Engineer: How does the starting minibinder sit on its target, lysozyme from Halteria grandinella?

Target: MDKFSTPSFNDHLSLIKHFEGYKGTTYKCPADVNTIGYGHTGKDVVDGMKITQEQGEKFLKEELKEHRGHVEKQFKGIPLKENQIGALTSFCYNVGPGNLNKSTLKKRILAGEDPNKVAKEELPKWNKAAGKELPGLSRRREAEAALFCK

Starting design: MTRDEKLMAIVAEARAEARRRFGEEWVREKLGSSPYAYNLGQEPGLLENEEEEALVRRYKERLLREVF

Backbone model:
Amino acid sequence: MDKFSTPSFNDHLSLIKHFEGYKGTTYKCPADVNTIGYGHTGKDVVDGMKITQEQGEKFLKEELKEHRGHVEKQFKGIPLKENQIGALTSFCYNVGPGNLNKSTLKKRILAGEDPNKVAKEELPKWNKAAGKELPGLSRRREAEAALFCK
Amino acid sequence: MTRDEKLMAIVAEARAEARRRFGEEWVREKLGSSPYAYNLGQEPGLLENEEEEALVRRYKERLLREVF
Repeated sequence: MDKFSTPSFNDHLSLIKHFEGYKGTTYKCPADVNTIGYGHTGKDVVDGMKITQEQGEKFLKEELKEHRGHVEKQFKGIPLKENQIGALTSFCYNVGPGNLNKSTLKKRILAGEDPNKVAKEELPKWNKAAGKELPGLSRRREAEAALFCK
Repeated sequence: MTRDEKLMAIVAEARAEARRRFGEEWVREKLGSSPYAYNLGQEPGLLENEEEEALVRRYKERLLREVF
């Protein structure tokens, strides 16, 4: 299988797990912060801690509930399907609700444009660090757009 | 150190400094929750004051100098 191909996903949890990597024992992120699972941090993460992948998924699902709440609040009144909400939740988790709130993506959907057209055009623009394109981000945005448009 | 490793390290430092200065909720709101988020405040008007702008600008400049 071509390692540059973008896989398709049935839900945002599977998508995030693909792009976010998993580690079942405490490790130090590059900023020396205790981290475990799919990037979970906090005072509950102690040296030498071990969790199962199921426990890591539970931490991630809890974080995603918060981001789903932001999506629902920001798109109040727009009849989005579950896959569309899931894709936006994944995006919000990655870039934050502040960026989503101010995005052209949100503006165009609230203005009544076809959500699928907007997602295909706007999500791919979020593929940069300091103005420089990153292929990994491009693949992630493409997967989120595909999920949105299922 | 690879380019990806340098990128991850600098972004992690930016997030850690932002967390110390502006708090955890600010970081989630402005920079996202993912440890693989390389976004440093892309939308105009996202950042609310010069202190926030300066932090983000310093790390973006560092990425351009050391990674790109």

Analyst: The binder's central loop runs past target E20, Y93, N99 and W126. Its first helix meets target P30, its second G98, and its third helix and tail cover target A129, A130, K132 and L134. Every structure and binding change here is computed, not measured.

Engineer: Binder Y36, in the central loop, rests against target E20. What about Y to D at position 36?

Analyst: Predicted affinity holds level. D36 has no lasting contact, so the ring seems dispensable.

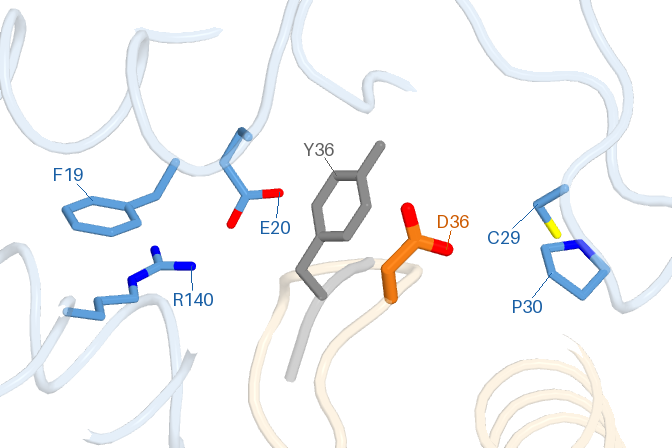
Y to D at position 36 near target E20, with the old side chain gray, the new orange and target residues blue. These views use one predicted model apiece and draw its polar contacts as dashes; a bond that most other predictions lack is treated as absent in the text.

Engineer: Binder loop residue S33 hydrogen-bonds to target E63, H67 and Y93. And S to I at position 33?

Analyst: Predicted affinity falls. Isoleucine touches all three and keeps the backbone bond to target Y93, but loses the other two bonds, probably for want of a hydroxyl. Binder S34 also loses its backbone bond.

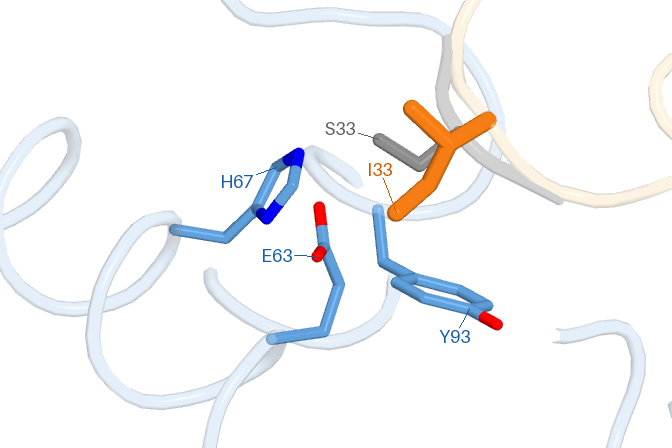
S to I at position 33, with target E63, H67 and Y93.

Engineer: Take Q to P at position 42 with L to P at position 47. In the binder's loop, Q42 touches target W126, while L47 has no regular partner.

Analyst: Predicted affinity falls sharply. P42 still meets target W126, but binder E43 loses contacts with target N99 and K102. Proline restricts the backbone, so either mutation may distort the loop.

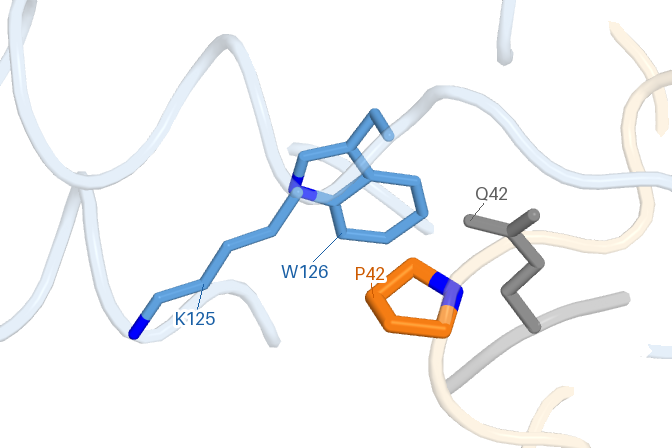
Q to P at position 42 near target K125 and W126, with the old binder overlaid on the new pose.

Engineer: What about M to Q at position 8 and K to E at position 60? Binder M8, in the first helix, grazes target P30; K60, in the third, meets target A130.

Analyst: Predicted affinity hardly moves. Both contacts persist, suggesting that neither needs a particular charge.

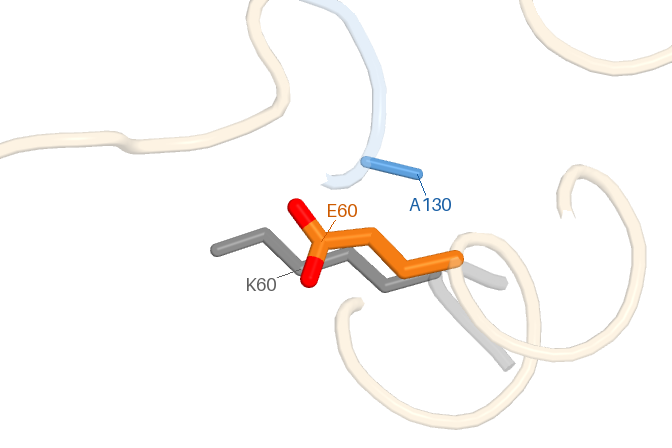
K to E at position 60, beside target A130.

Engineer: The binder's terminal F68 lies against target A129, K132 and L134. What does F to E at position 68 do?

Analyst: Predicted affinity falls. E68 only brushes target K132, and binder L64 loses its packing too. A carboxylate probably suits this largely nonpolar patch less than a ring does.

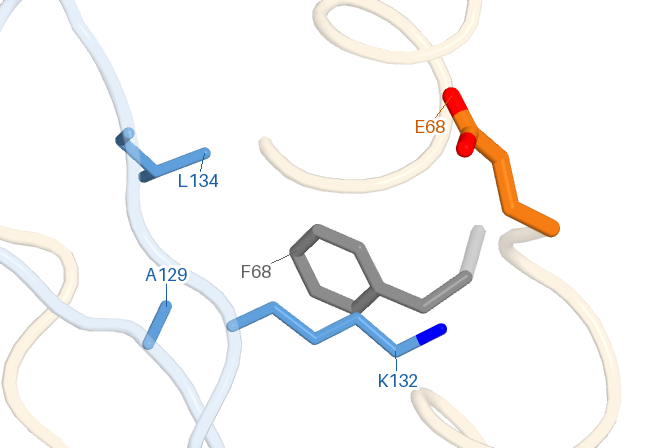
F to E at position 68, with target A129, K132 and L134.

Engineer: Consider E to D at position 29 with Q to R at position 42. Binder E29, in the second helix, touches target P97 and G98; Q42 meets target W126.

Analyst: Predicted affinity rises, and this mutant becomes the template for further mutations. D29 keeps the backbone bond to target G98 and trades packing for another hydrogen bond there, while R42 stays on target W126. The shorter acid may fit better, though either mutation could be responsible.

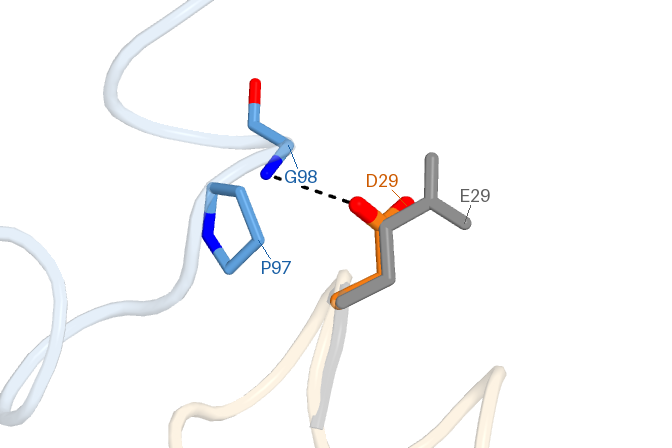
E to D at position 29, with target P97 and G98.

Engineer: And K to E at position 30 with L to N at position 64? Binder K30, in the second helix, bonds through its backbone to target N99; L64, in the third, covers target A130 and K132.

Analyst: There is a steep fall in predicted affinity, and the binder cannot be placed reliably. Charge reversal or lost nonpolar packing might explain it.

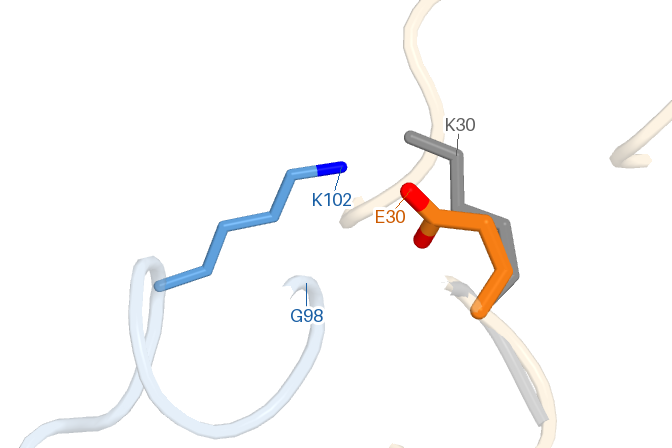
K to E at position 30, with target G98 and K102.

Engineer: In the binder's first helix, M8 grazes target P30 and V11 has no stable contact. What of M to R at position 8 and V to I at position 11?

Analyst: Predicted affinity is essentially unchanged. So are their contacts, which suggests both positions are peripheral.

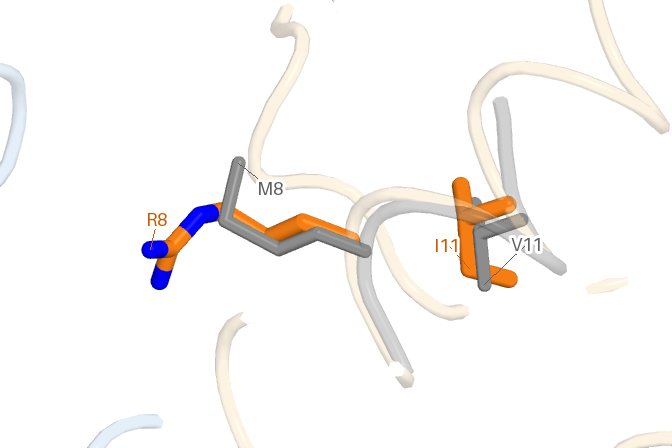
M to R at position 8 and V to I at position 11, with no target residue close enough to draw.

Engineer: Binder L63, in the third helix, rests on target A130. How about L to M at position 63?

Analyst: Predicted affinity stays level, so the template keeps leucine. Methionine, also nonpolar, makes the same contact. New hydrogen bonds in the central loop bring no evident benefit.

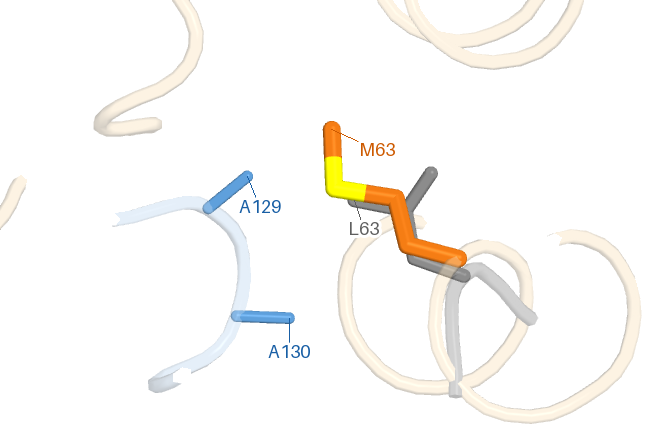
L to M at position 63, with target A129 and A130.

Engineer: Take V to I at position 11 with E to A at position 43. Binder V11 lacks a partner, while loop residue E43 touches target K102, S103 and W126.

Analyst: Little happens to predicted affinity. A43 touches target N99 and K102 and bonds to N99 through its backbone, so the long acidic side chain appears optional.

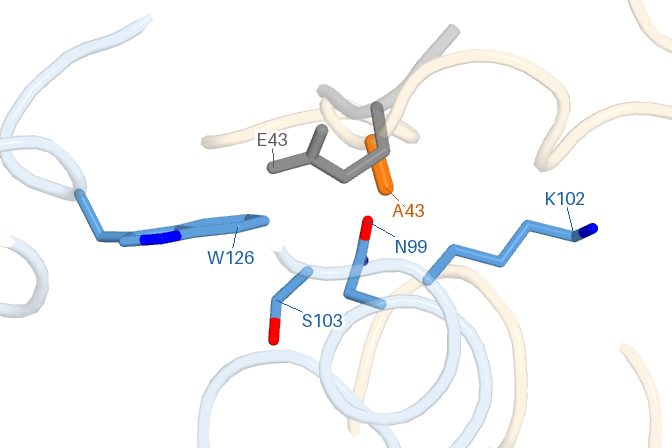
E to A at position 43, with target N99, K102, S103 and W126.

Engineer: What about P to W at position 44 with F to D at position 68? Binder loop residue P44 skims target K102; F68 covers the patch around target L134.

Analyst: Predicted affinity falls a long way, and no dependable pose emerges. That fits the earlier acid at position 68, though the bulky tryptophan may contribute.

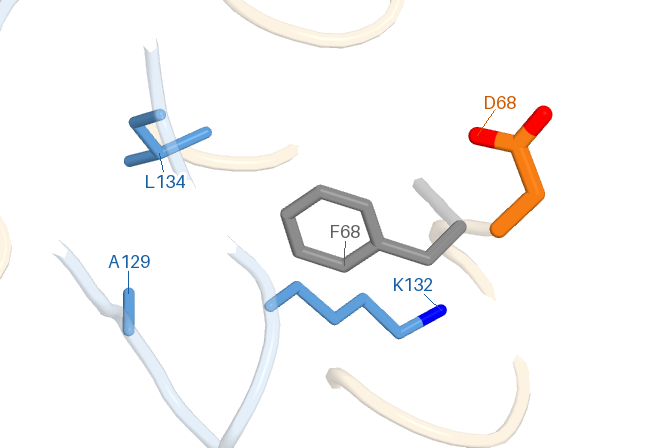
F to D at position 68, with target A129, K132 and L134.

Engineer: Now R to V at position 28 with L to M at position 63. Binder R28, in the second helix, skims target E63, E66, G96 and P97; L63 meets target A130.

Analyst: Predicted affinity rises, and both mutations enter the template. V28 only grazes the target, M63 adds target A129, and binder S34 bonds to target N94. Methionine alone made no clear difference, which points to valine or the combination.

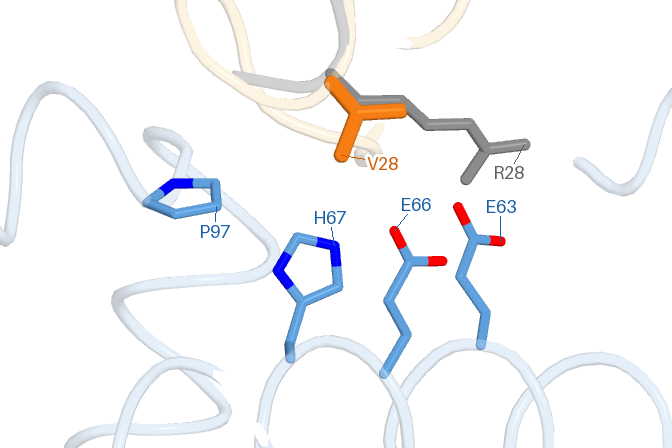
R to V at position 28, with target E63, E66, H67 and P97.

Engineer: And A to V at position 16 with R to I at position 42? Binder A16, in the first helix, brushes target A31; R42 touches target W126 and bonds through its backbone to N99.

Analyst: Predicted affinity remains similar. V16 stays marginal and I42 merely grazes target N99, so arginine's contacts seem nonessential. A new backbone bond from binder G41 to target N99 may compensate.

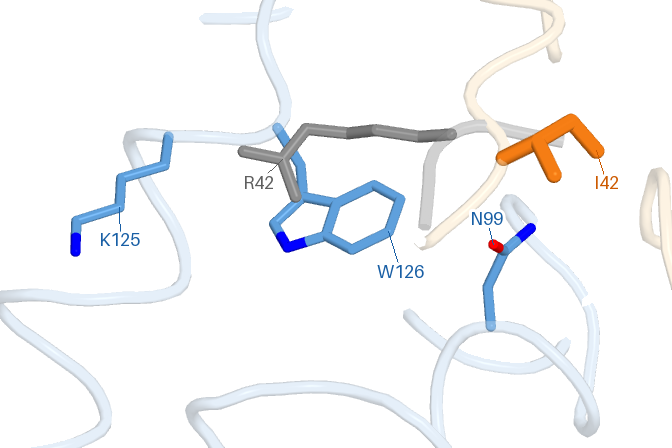
R to I at position 42, with target N99, K125 and W126.

Engineer: Consider L to R at position 31 with S to Y at position 34. Binder L31, in the second helix, skims target N94 and V95; loop residue S34 hydrogen-bonds to target E20, Y93 and N94.

Analyst: Predicted affinity falls heavily, leaving the pose uncertain. Tyrosine may be too large for serine's polar niche, though the added charge could also matter.

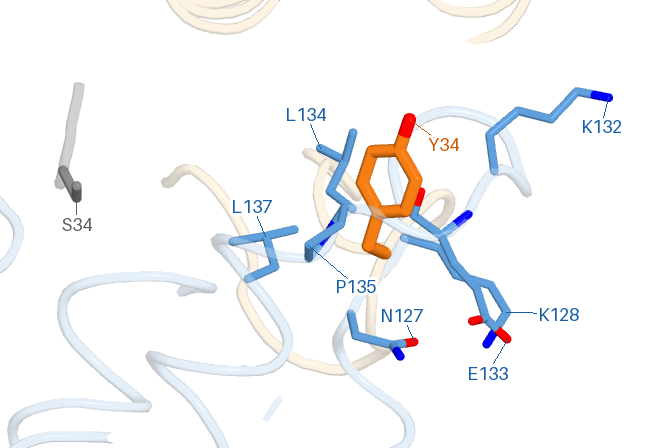
S to Y at position 34, with the mutant overlaid on the template's pose and target K128, L134 and L137 among the residues drawn.

Engineer: What of A to K at position 37 with R to D at position 42? Binder loop residue A37 brushes target N94; R42 meets target N99 and W126.

Analyst: This mutant's predicted affinity falls. K37 has no lasting contact and D42 scarcely reaches target N99. Isoleucine lost the same contacts without evident cost, so lysine's bulk or the altered charges are likelier causes.

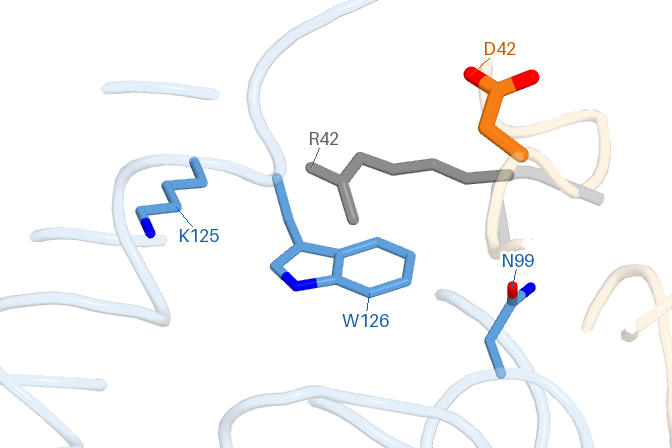
R to D at position 42, with target N99, K125 and W126.

Engineer: And A to G at position 37, where alanine lightly touches target N94?

Analyst: Predicted affinity rises, making this the template. Glycine's own contact stays faint, but binder S34 now packs against target N94. Extra backbone freedom may let the loop settle better.

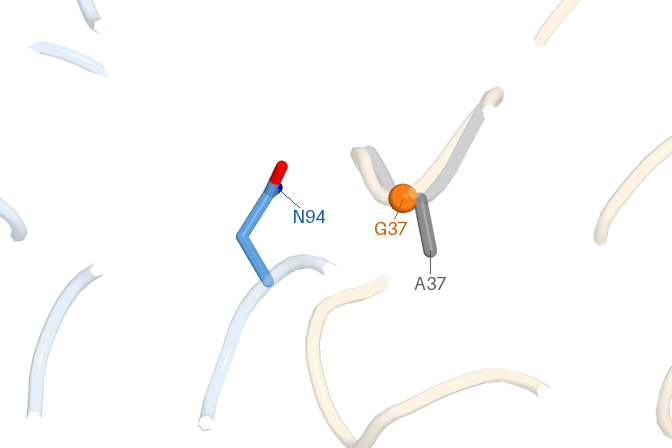
A to G at position 37, beside target N94.

Engineer: Take A to F at position 9 with G to F at position 32. Binder A9, in the first helix, rests on target P30; loop residue G32 skims target C92 through G96.

Analyst: A large fall in predicted affinity follows, with no trustworthy pose. Either ring could crowd a place where a small residue allows close approach.

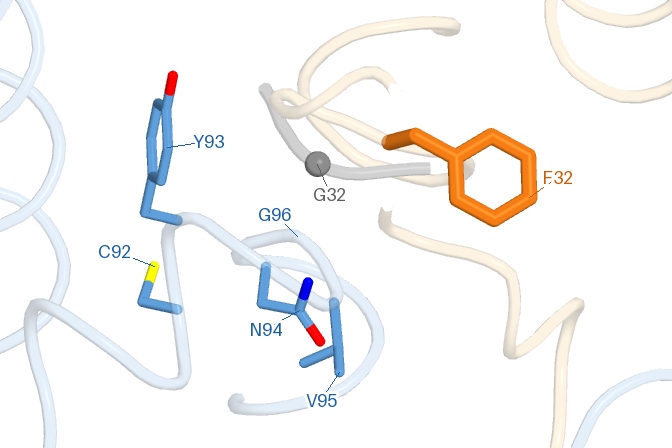
G to F at position 32, with target C92 through G96.

Engineer: What about P to H at position 35 with N to W at position 39? In the binder's loop, P35 grazes target E20, Y38, G39 and Y93; N39 bonds to target K128's backbone.

Analyst: Predicted affinity falls. H35 gains a bond to target G39's backbone, but W39 loses the one to target K128, and binder Y36 and E43 each lose a bond. The larger residues may shift the loop.

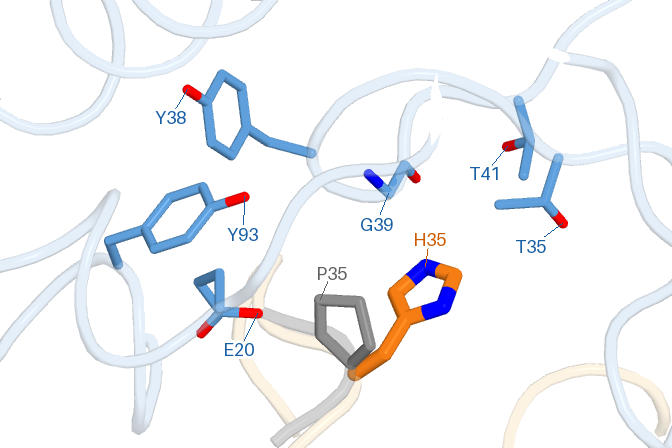
P to H at position 35, near target E20, Y38, G39 and Y93.

Engineer: Which design comes out best?

Analyst: The template carrying V28, D29, G37, R42 and M63. Its predicted affinity is far above the start's, and its interface is modelled with confidence.

Final design: MTRDEKLMAIVAEARAEARRRFGEEWVVDKLGSSPYGYNLGREPGLLENEEEEALVRRYKERMLREVF

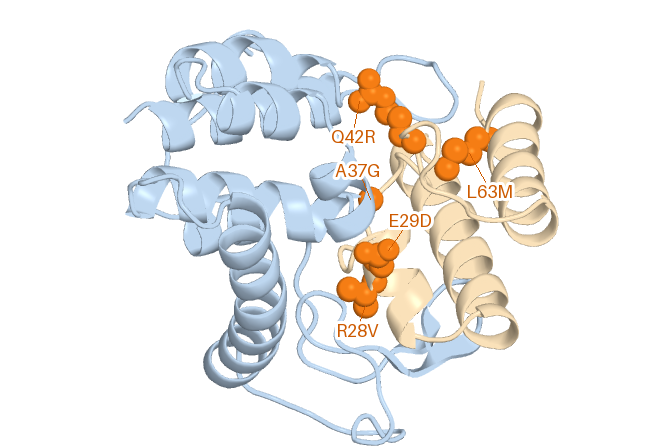
The final complex, with the target pale blue, the binder pale orange and side chains changed from the start as orange spheres.

Engineer: So what does this target want from a binder?

Analyst: The predictions favor small hydrogen-bonding residues at binder positions 33 and 34, facing target E20, H67, Y93 and N94, and glycine at 37. They also favor nonpolar cover for target A129, A130, K132 and L134, most clearly from binder F68, and probably from L64 and M63. Binder V28, D29, G32 and N39 have support only from paired mutations, while positions 8, 11, 36, 43 and 60 tolerate the changes tried. The predictions argue against an acid at 68 and, less certainly, against bulky residues at 32, 34, 37 or 39 and new prolines in the central loop.